Researcher: The target is the bacterial nitrogen regulatory protein P-II: MSEEASNNDSSGLDVITVIVQRGKTDPIVKAMTRAGAGGVTIYFGRGTGVRERLGLLGIAIQPEKEIIVTVTPKAITDAVFDATVKAGKLDHPGMGFAYTQDVGRVVGLIPTKKEGDGE

The starting minibinder is: SPIARLQIGGKEVELEGAELLEHEEDFIRLRVKKENLEEVAFALNILALKYSGKPIRFEIEVED

Predicted complex (target, then binder):
């Protein structure tokens, strides 16, 4: 089952990215964390489309997309991704989309011997 | 450059290139300049994966 004969070139990590309409992120985030994701980051894309004008309709409901990102060890990527698709109903038209990316190699961002330096 | 000081899993960390807006036990909101977004977002998720015993939600306001 676990035959990760990972070579020295691989971080063993994936990134899962989800793009959904604002207001639809909570069930997805909860599903990701239940499936084992440790941290989940949500941010607005830099694309235009922050619409403050709709404030007359009361609020922060914005038609813009939100982006959800998490980093997973490869061992749980499929479980987290499947939970994500189910919670967001992403296999239905118009509900958004998600994809994974192999991190490959990484250096300089992750403490290799640091124990709480925050660099 | 702004430096966000936060706790993840009880561990104190400093993130260069980010401004802390809100810090709760399982929720952290930051403001990050667009050019620092990928590094900060990736670092936050790695730190949570490594140190957090509970899920943490990060929200980032992206600054142009």
């Amino acid at each position: 089952m676990s035959e990760e004969a990972s070579n020295n070139d691989s971080s063993g990590l994936d990134v899962i990215t989800v793009i959904v309409q604002r207001g639809k992120t909570d069930p997805i985030v909860k599903a990701m964390t239940r499936a084992g994701a440790g941290g989940v980051t949500i941010y607005f894309g830099r694309g235009t489309g922050v619409r403050e004008r709709l404030g007359l309709l009361g609020i922060a409901i914005q038609p813009e997309k939100e982006i959800i990102v998490t980093v997973t060890p490869k061992a749980i990527t499929d479980a987290v991704f499947d939970a994500t698709v189910k919670a967001g109903k992403l296999d239905h038209p118009g509900m958004g989309f998600a994809y994974t990316q192999d991190v490959g190699r990484v250096v300089g961002l992750i403490p290799t011997k640091k124990e709480g330096d925050g660099e | 450059s702004p430096i966000a000081r936060l706790q993840i899993g009880g561990k104190e960390v400093e993130l260069e290139g980010a401004e802390l807006l809100e810090h709760e036990e399982d929720f952290i909101r930051l403001r990050v300049k667009k050019e620092n977004l990928e590094e900060v977002a990736f670092a936050l998720n790695i730190l949570a994966l490594k140190y957090s015993g509970k899920p943490i939600r990060f929200e980032i306001e992206v600054e142009d």

Modeller: All structures and binding effects here are computed, not measured.

Researcher: What happens if the binder takes L to G at position 15, K to M at 54 and E to K at 59?

Modeller: L15 has no stable target contact, K54 grazes target G38, and E59 rests against target I42. Predicted affinity decreases sharply, and no reliable pose emerges. Glycine may destabilize the binder's strand, but the three effects cannot be separated.

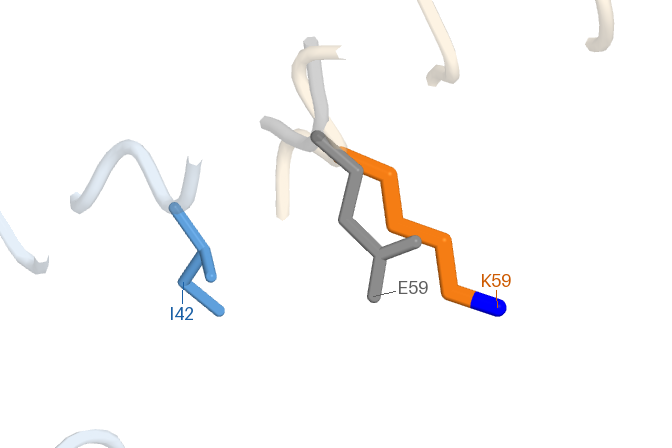
E to K at position 59 overlaid on the parent's pose beside target I42, with the old side chain gray, the new one orange and target residues blue. Throughout, dashed lines are the polar contacts of just the one model drawn; some don't hold up in repeat predictions, and the text doesn't count them.

Researcher: And E to D at position 16?

Modeller: E16 makes no lasting target contact. The replacement is predicted to be harmless, without any gain, so the parent stays. Aspartate keeps the charge and finds no steady partner either.

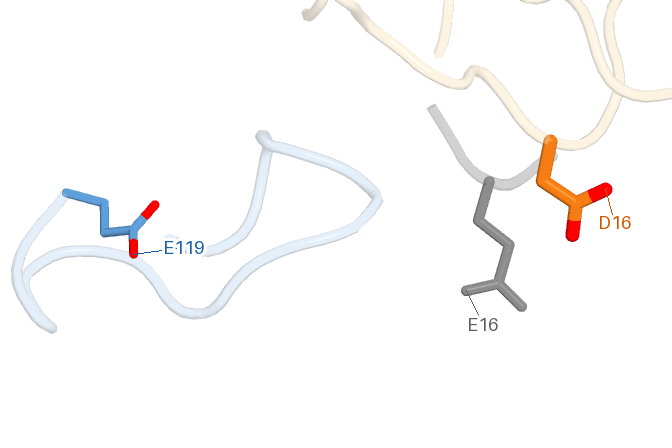
E to D at position 16, with target E119.

Researcher: What about K to L at position 11, E to Q at 16 and L to M at 49?

Modeller: Only L49 engages the target, at P73. This mutant underperforms in silico and cannot be placed with confidence, so contacts offer no explanation.

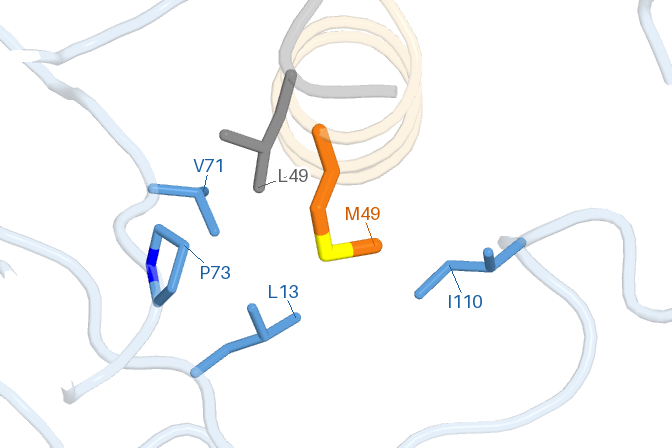
L to M at position 49 on the parent's pose, with target L13, V71, P73 and I110.

Researcher: K to F at position 11, with F to M at 58?

Modeller: K11 has no steady target partner. F58 lies against target T41 and forms backbone hydrogen bonds with target V40 and I42, pairing the two proteins' strands. The combination is predicted to impair binding. The pose is uncertain, and either replacement could be responsible.

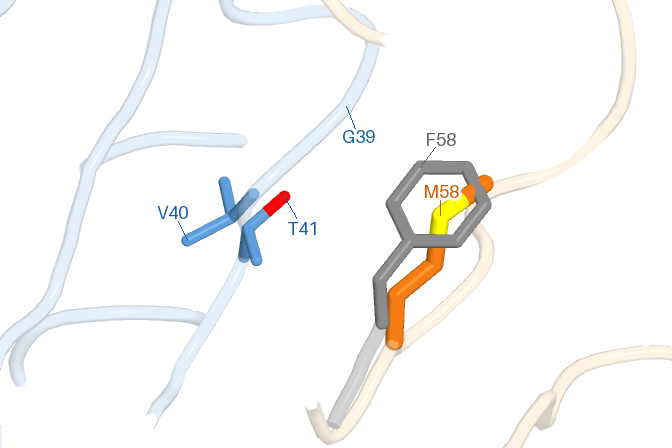
F to M at position 58 on the parent's pose, with target G39, V40 and T41.

Researcher: How about L to A at position 37 and F to A at 58?

Modeller: L37, in the binder's helix, touches target Y43, while F58 pairs with the target strand. Predicted affinity is essentially unchanged, and the parent stays. A37 only brushes Y43, but A58 keeps both backbone bonds and the T41 contact, suggesting that the pairing needs no aromatic ring.

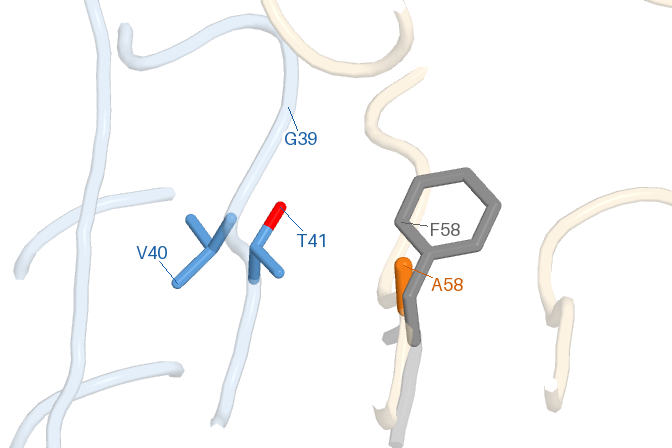
F to A at position 58, with target G39, V40 and T41.

Researcher: What does E to Y at position 59 do?

Modeller: E59 leans on target I42. The mutant performs like the parent in silico and is not kept. Tyrosine preserves that contact, while binder R57 trades its salt bridge with target D26 for contact with target V29.

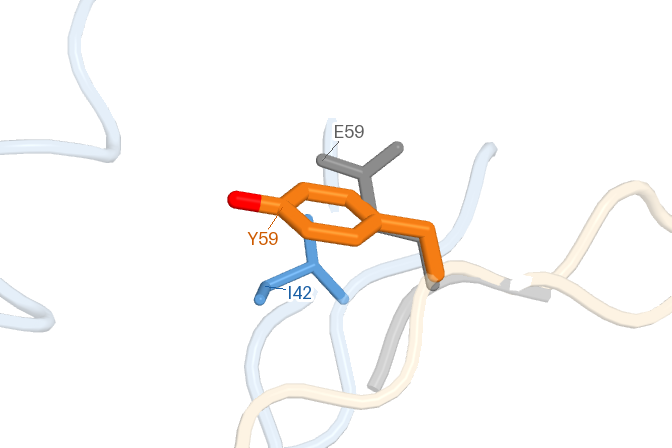
E to Y at position 59, with target I42.

Researcher: And N to T at position 45?

Modeller: From the helix, N45 hydrogen-bonds to target T41 and the backbone of target V69, and touches target V71. The replacement is predicted to be harmful. No dependable pose results, but the shorter, branched threonine probably cannot bridge the same partners.

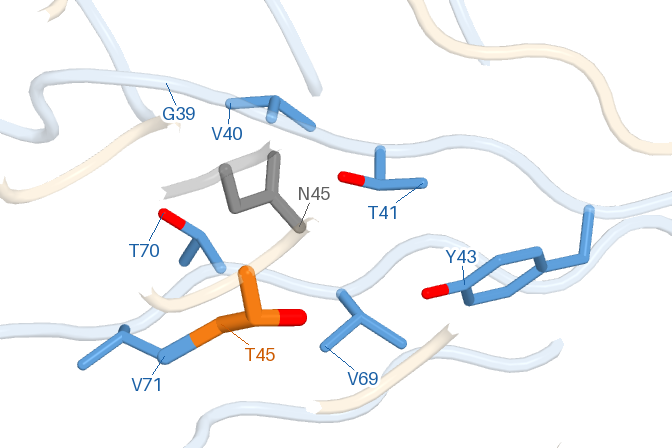
N to T at position 45, with target residues including T41, V69 and V71.

Researcher: What about I to L at position 60?

Modeller: I60 contacts target T41 and Y43 and makes a backbone hydrogen bond with target I42. The modelled interface improves, making this the new parent. L60 retains those contacts and adds a backbone bond to target F44. Moving the side-chain branch away from the backbone may let the strands pair further.

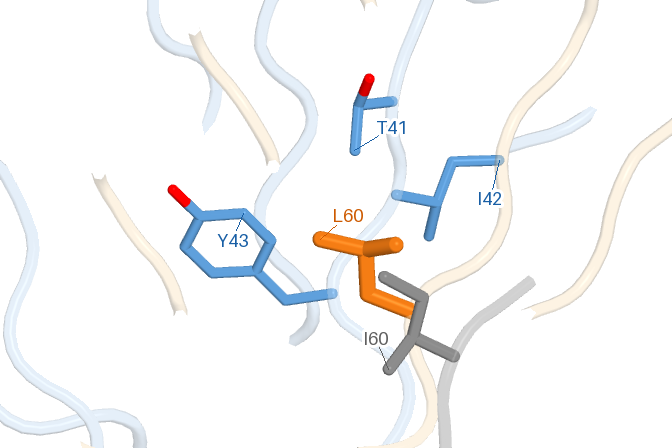
I to L at position 60, with target T41, I42 and Y43.

Researcher: A to V at position 41, together with I to Y at 46?

Modeller: A41 touches target Y43, and I46 touches target V71. Predicted affinity increases, and both are carried forward. V41 reaches target T41 and V69 as well as Y43, and Y46 meets target L13. The larger side chains plausibly cover more of this mostly nonpolar sheet, though neither can take sole credit.

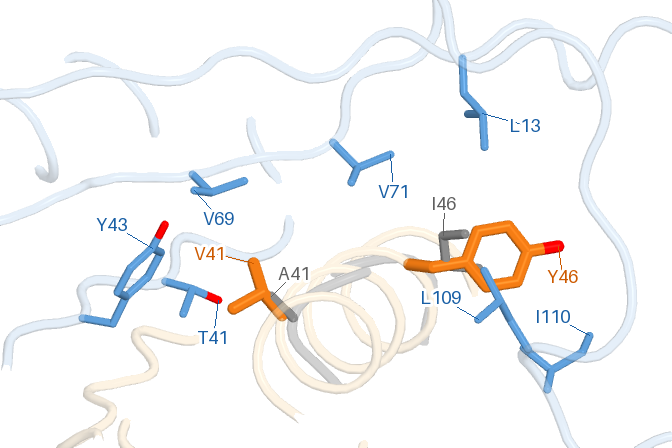
A to V at position 41 and I to Y at 46, with target residues including L13, T41, Y43 and V69.

Researcher: What follows from F to I at position 42 and A to F at 48?

Modeller: F42 nestles among target V15, V71, V103, V106 and L109, while A48 skims target G38 and G39. The modelled interface deteriorates severely, leaving no trustworthy pose. Isoleucine may underfill the hydrophobic pocket, or the new phenylalanine may collide with the target backbone.

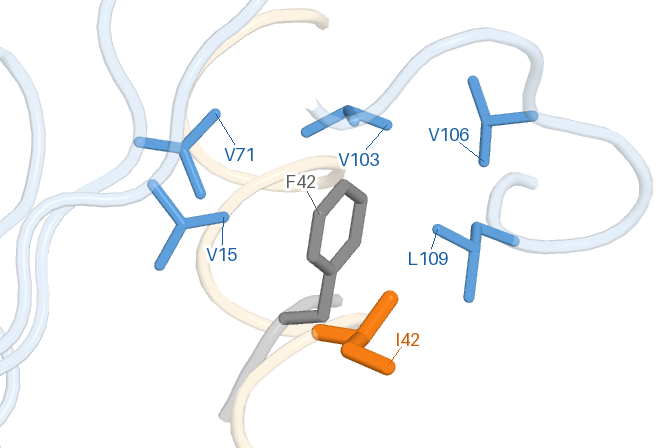
F to I at position 42 on the parent's pose, with target V15, V71, V103, V106 and L109.

Researcher: And E to D at position 25 with E to K at 59?

Modeller: E25 sits in a loop without stable target contact, and E59 touches target I42. The mutant outperforms the parent in silico and replaces it. D25 stays unengaged, while K59 keeps I42 and adds a salt bridge to target E66. Binder K34, L37 and V62 gain contact with target T48, although the backbone bonds to target F44 disappear. The charge pair may help, but its effect is not isolated.

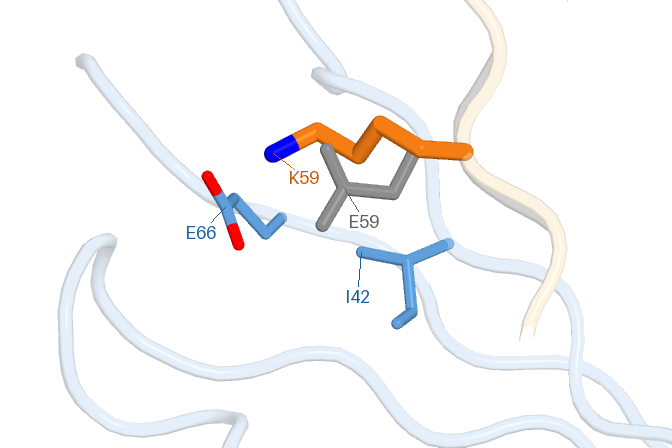
E to K at position 59, with target I42 and E66.

Researcher: What about E to P at position 12, L to I at 15 and K to E at 59?

Modeller: E12 has no steady target partner, L15 now touches target I110, and K59 engages target I42 and E66. Predicted affinity decreases. I15 loses I110, and E59 loses the salt bridge and only grazes I42. Either loss could matter, as could proline in a strand.

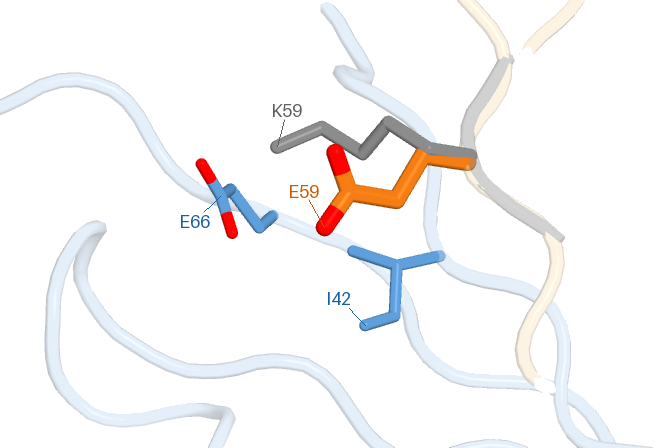
K to E at position 59, with target I42 and E66.

Researcher: Suppose E to P at position 12 comes with A to K at 43?

Modeller: Neither original residue holds a target contact. The prediction is about level, so the parent stays. K43 reaches target L109 as the pose shifts, and binder K34 and L37 leave target T48. Gains and losses may cancel.

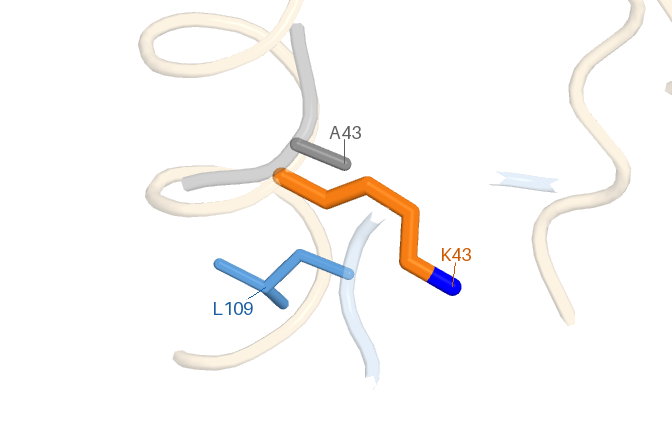
A to K at position 43, with target L109.

Researcher: V to S at position 41, F to W at 42 and Y to D at 46?

Modeller: V41 covers target T41, Y43 and V69, F42 fills the valine-rich pocket, and Y46 lies against target L13 and L109. The set is predicted to be very harmful, with no credible pose. Serine and aspartate probably suit these surfaces poorly, and tryptophan may be too bulky.

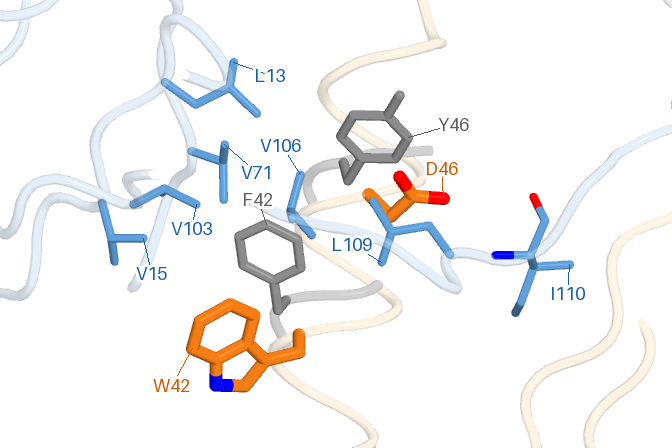
F to W at position 42 and Y to D at 46 on the parent's pose, with target residues including L13, V71 and L109.

Researcher: How about G to N at position 17, A to K at 43 and K to E at 59?

Modeller: G17 and A43 lack stable target contacts, while K59 engages target I42 and E66. This mutant is predicted to improve binding and becomes the parent. K43 hydrogen-bonds to the backbone of target G108 and lies along target L109 and I110, and binder L47 also reaches I110. N17 stays unengaged, and E59 gives up the salt bridge. Lysine's long nonpolar stem and polar tip seem to suit this loop, though the same replacement brings no predicted gain alongside binder P12.

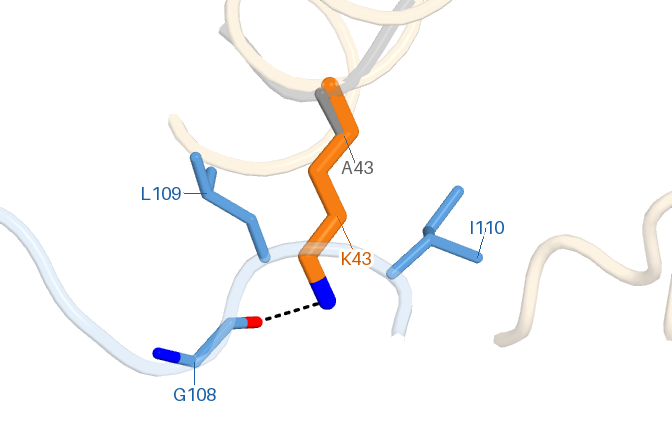
A to K at position 43, with target G108, L109 and I110.

Researcher: And L to F at position 49 with I to V at 56?

Modeller: L49 touches target P73, and I56 forms backbone bonds with target G38 and V40. The mutant underperforms badly in silico. Those contacts survive and F49 adds target L13, but the pose shifts: binder K43 loses its G108 bond and L47 leaves I110. The bulkier ring may displace the helix, though valine could contribute.

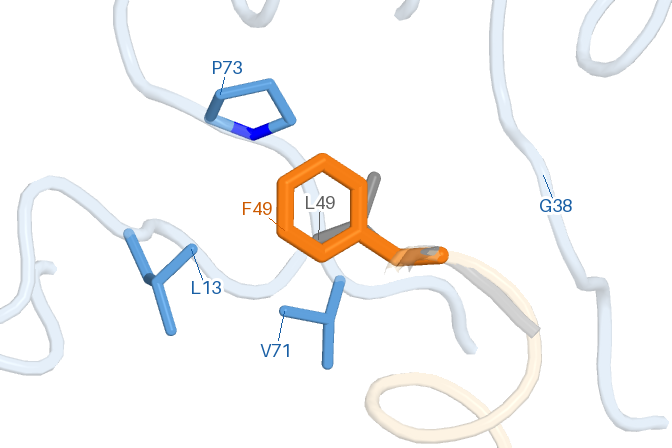
L to F at position 49, with target L13, G38, V71 and P73.

Researcher: What of V to I at position 41, Y to S at 46 and P to I at 55?

Modeller: V41 contacts target T41, Y43 and V69, Y46 target L13 and L109, and P55 target T33. Predicted affinity decreases greatly. I41 and I55 keep the same partners, but S46 loses L13, the binder shifts, and its K43 releases target G108 and I110. Losing tyrosine's bulk is one plausible cause.

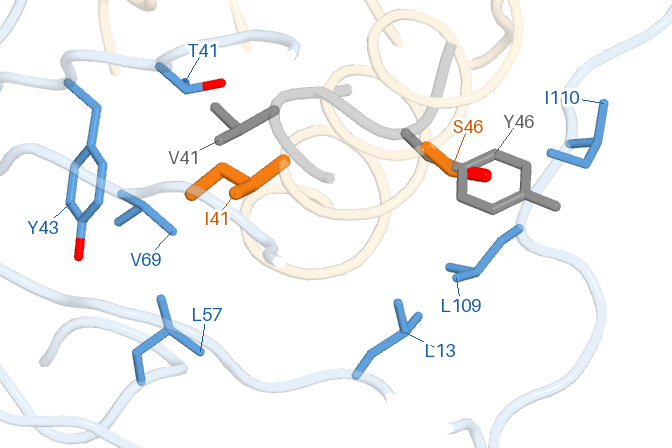
V to I at position 41 and Y to S at 46, with target residues including L13, Y43, V69 and L109.

Researcher: L to M at position 37?

Modeller: L37 rests against target Y43 and T48. The modelled interface deteriorates. M37 keeps only Y43, and binder K43 loses target G108 and I110. Since alanine is tolerated here in an earlier double mutant, leucine may matter mainly once it reaches T48.

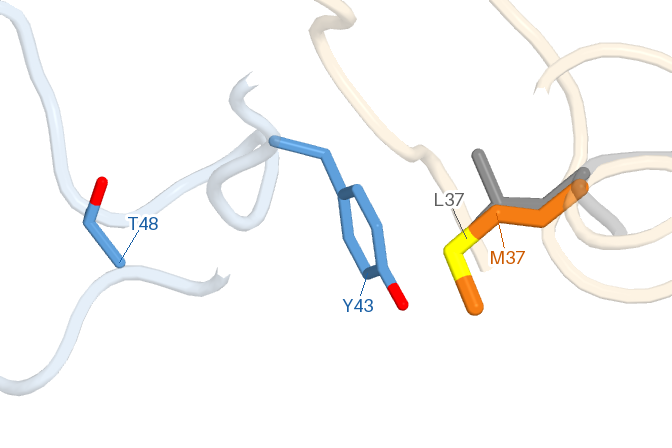
L to M at position 37, with target Y43 and T48.

Researcher: And I to T at position 56?

Modeller: I56 pairs through its backbone with target G38 and V40. Threonine is predicted to impair binding. The G38 bond goes, as do the contacts of binder K43 with target G108 and I110, and of L47 with I110. A smaller, polar side chain may seat this end of the strand less firmly.

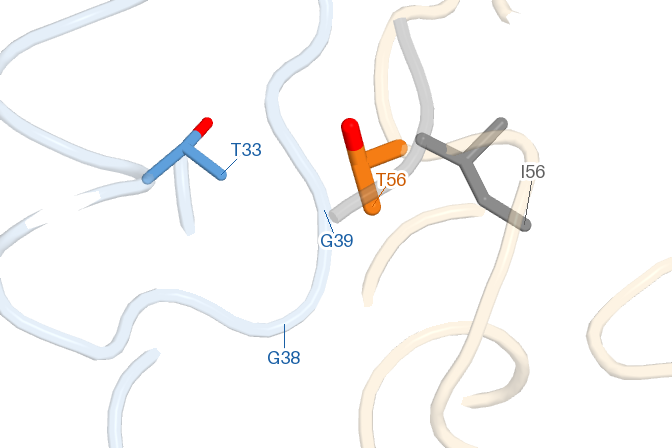
I to T at position 56, with target T33, G38 and G39.

Researcher: Which design comes out best overall?

Modeller: It carries G to N at position 17, E to D at 25, A to V at 41, A to K at 43, I to Y at 46 and I to L at 60, with glutamate restored at 59. It far outperforms the start in silico, with a confidently predicted interface: SPIARLQIGGKEVELENAELLEHEDDFIRLRVKKENLEEVVFKLNYLALKYSGKPIRFELEVED

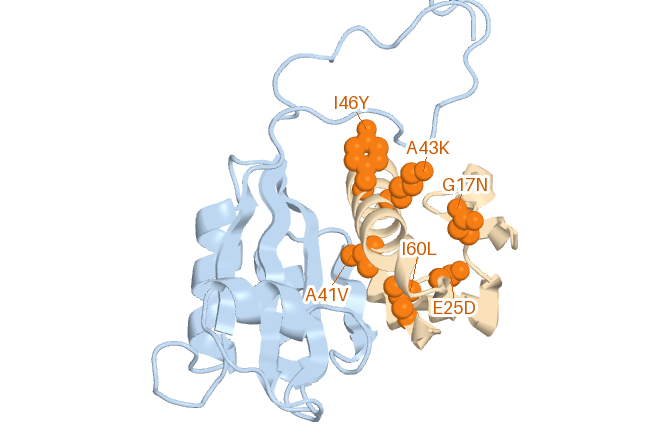
The final complex, with the target pale blue, the binder pale orange and side chains that differ from the start as orange spheres.

Researcher: What does this target want from a binder?

Modeller: The predictions favor a strand whose positions 56, 58 and 60 pair with the target backbone from G38 to I42. Isoleucine is preferred at 56 and leucine at 60. Position 58 can tolerate alanine, and 59 shows no consistent charge preference.

On the binder's helix, they favor N45 for hydrogen bonding, surrounded by hydrophobic contacts: F42 in the valine-rich pocket, V41 on target Y43 and V69, Y46 on target L13 and L109, L37 on target Y43 and T48, and L49 on target P73. Binder K43 and L47 hold the target loop from G108 to I110, a grip that loosens in several underperforming mutants.

The predictions argue most directly against threonine at 45 or 56 and methionine at 37. Less certainly, because the replacements come in groups, they disfavor resizing F42, small polar residues at 41 or 46, and bulky rings at 48 or 49.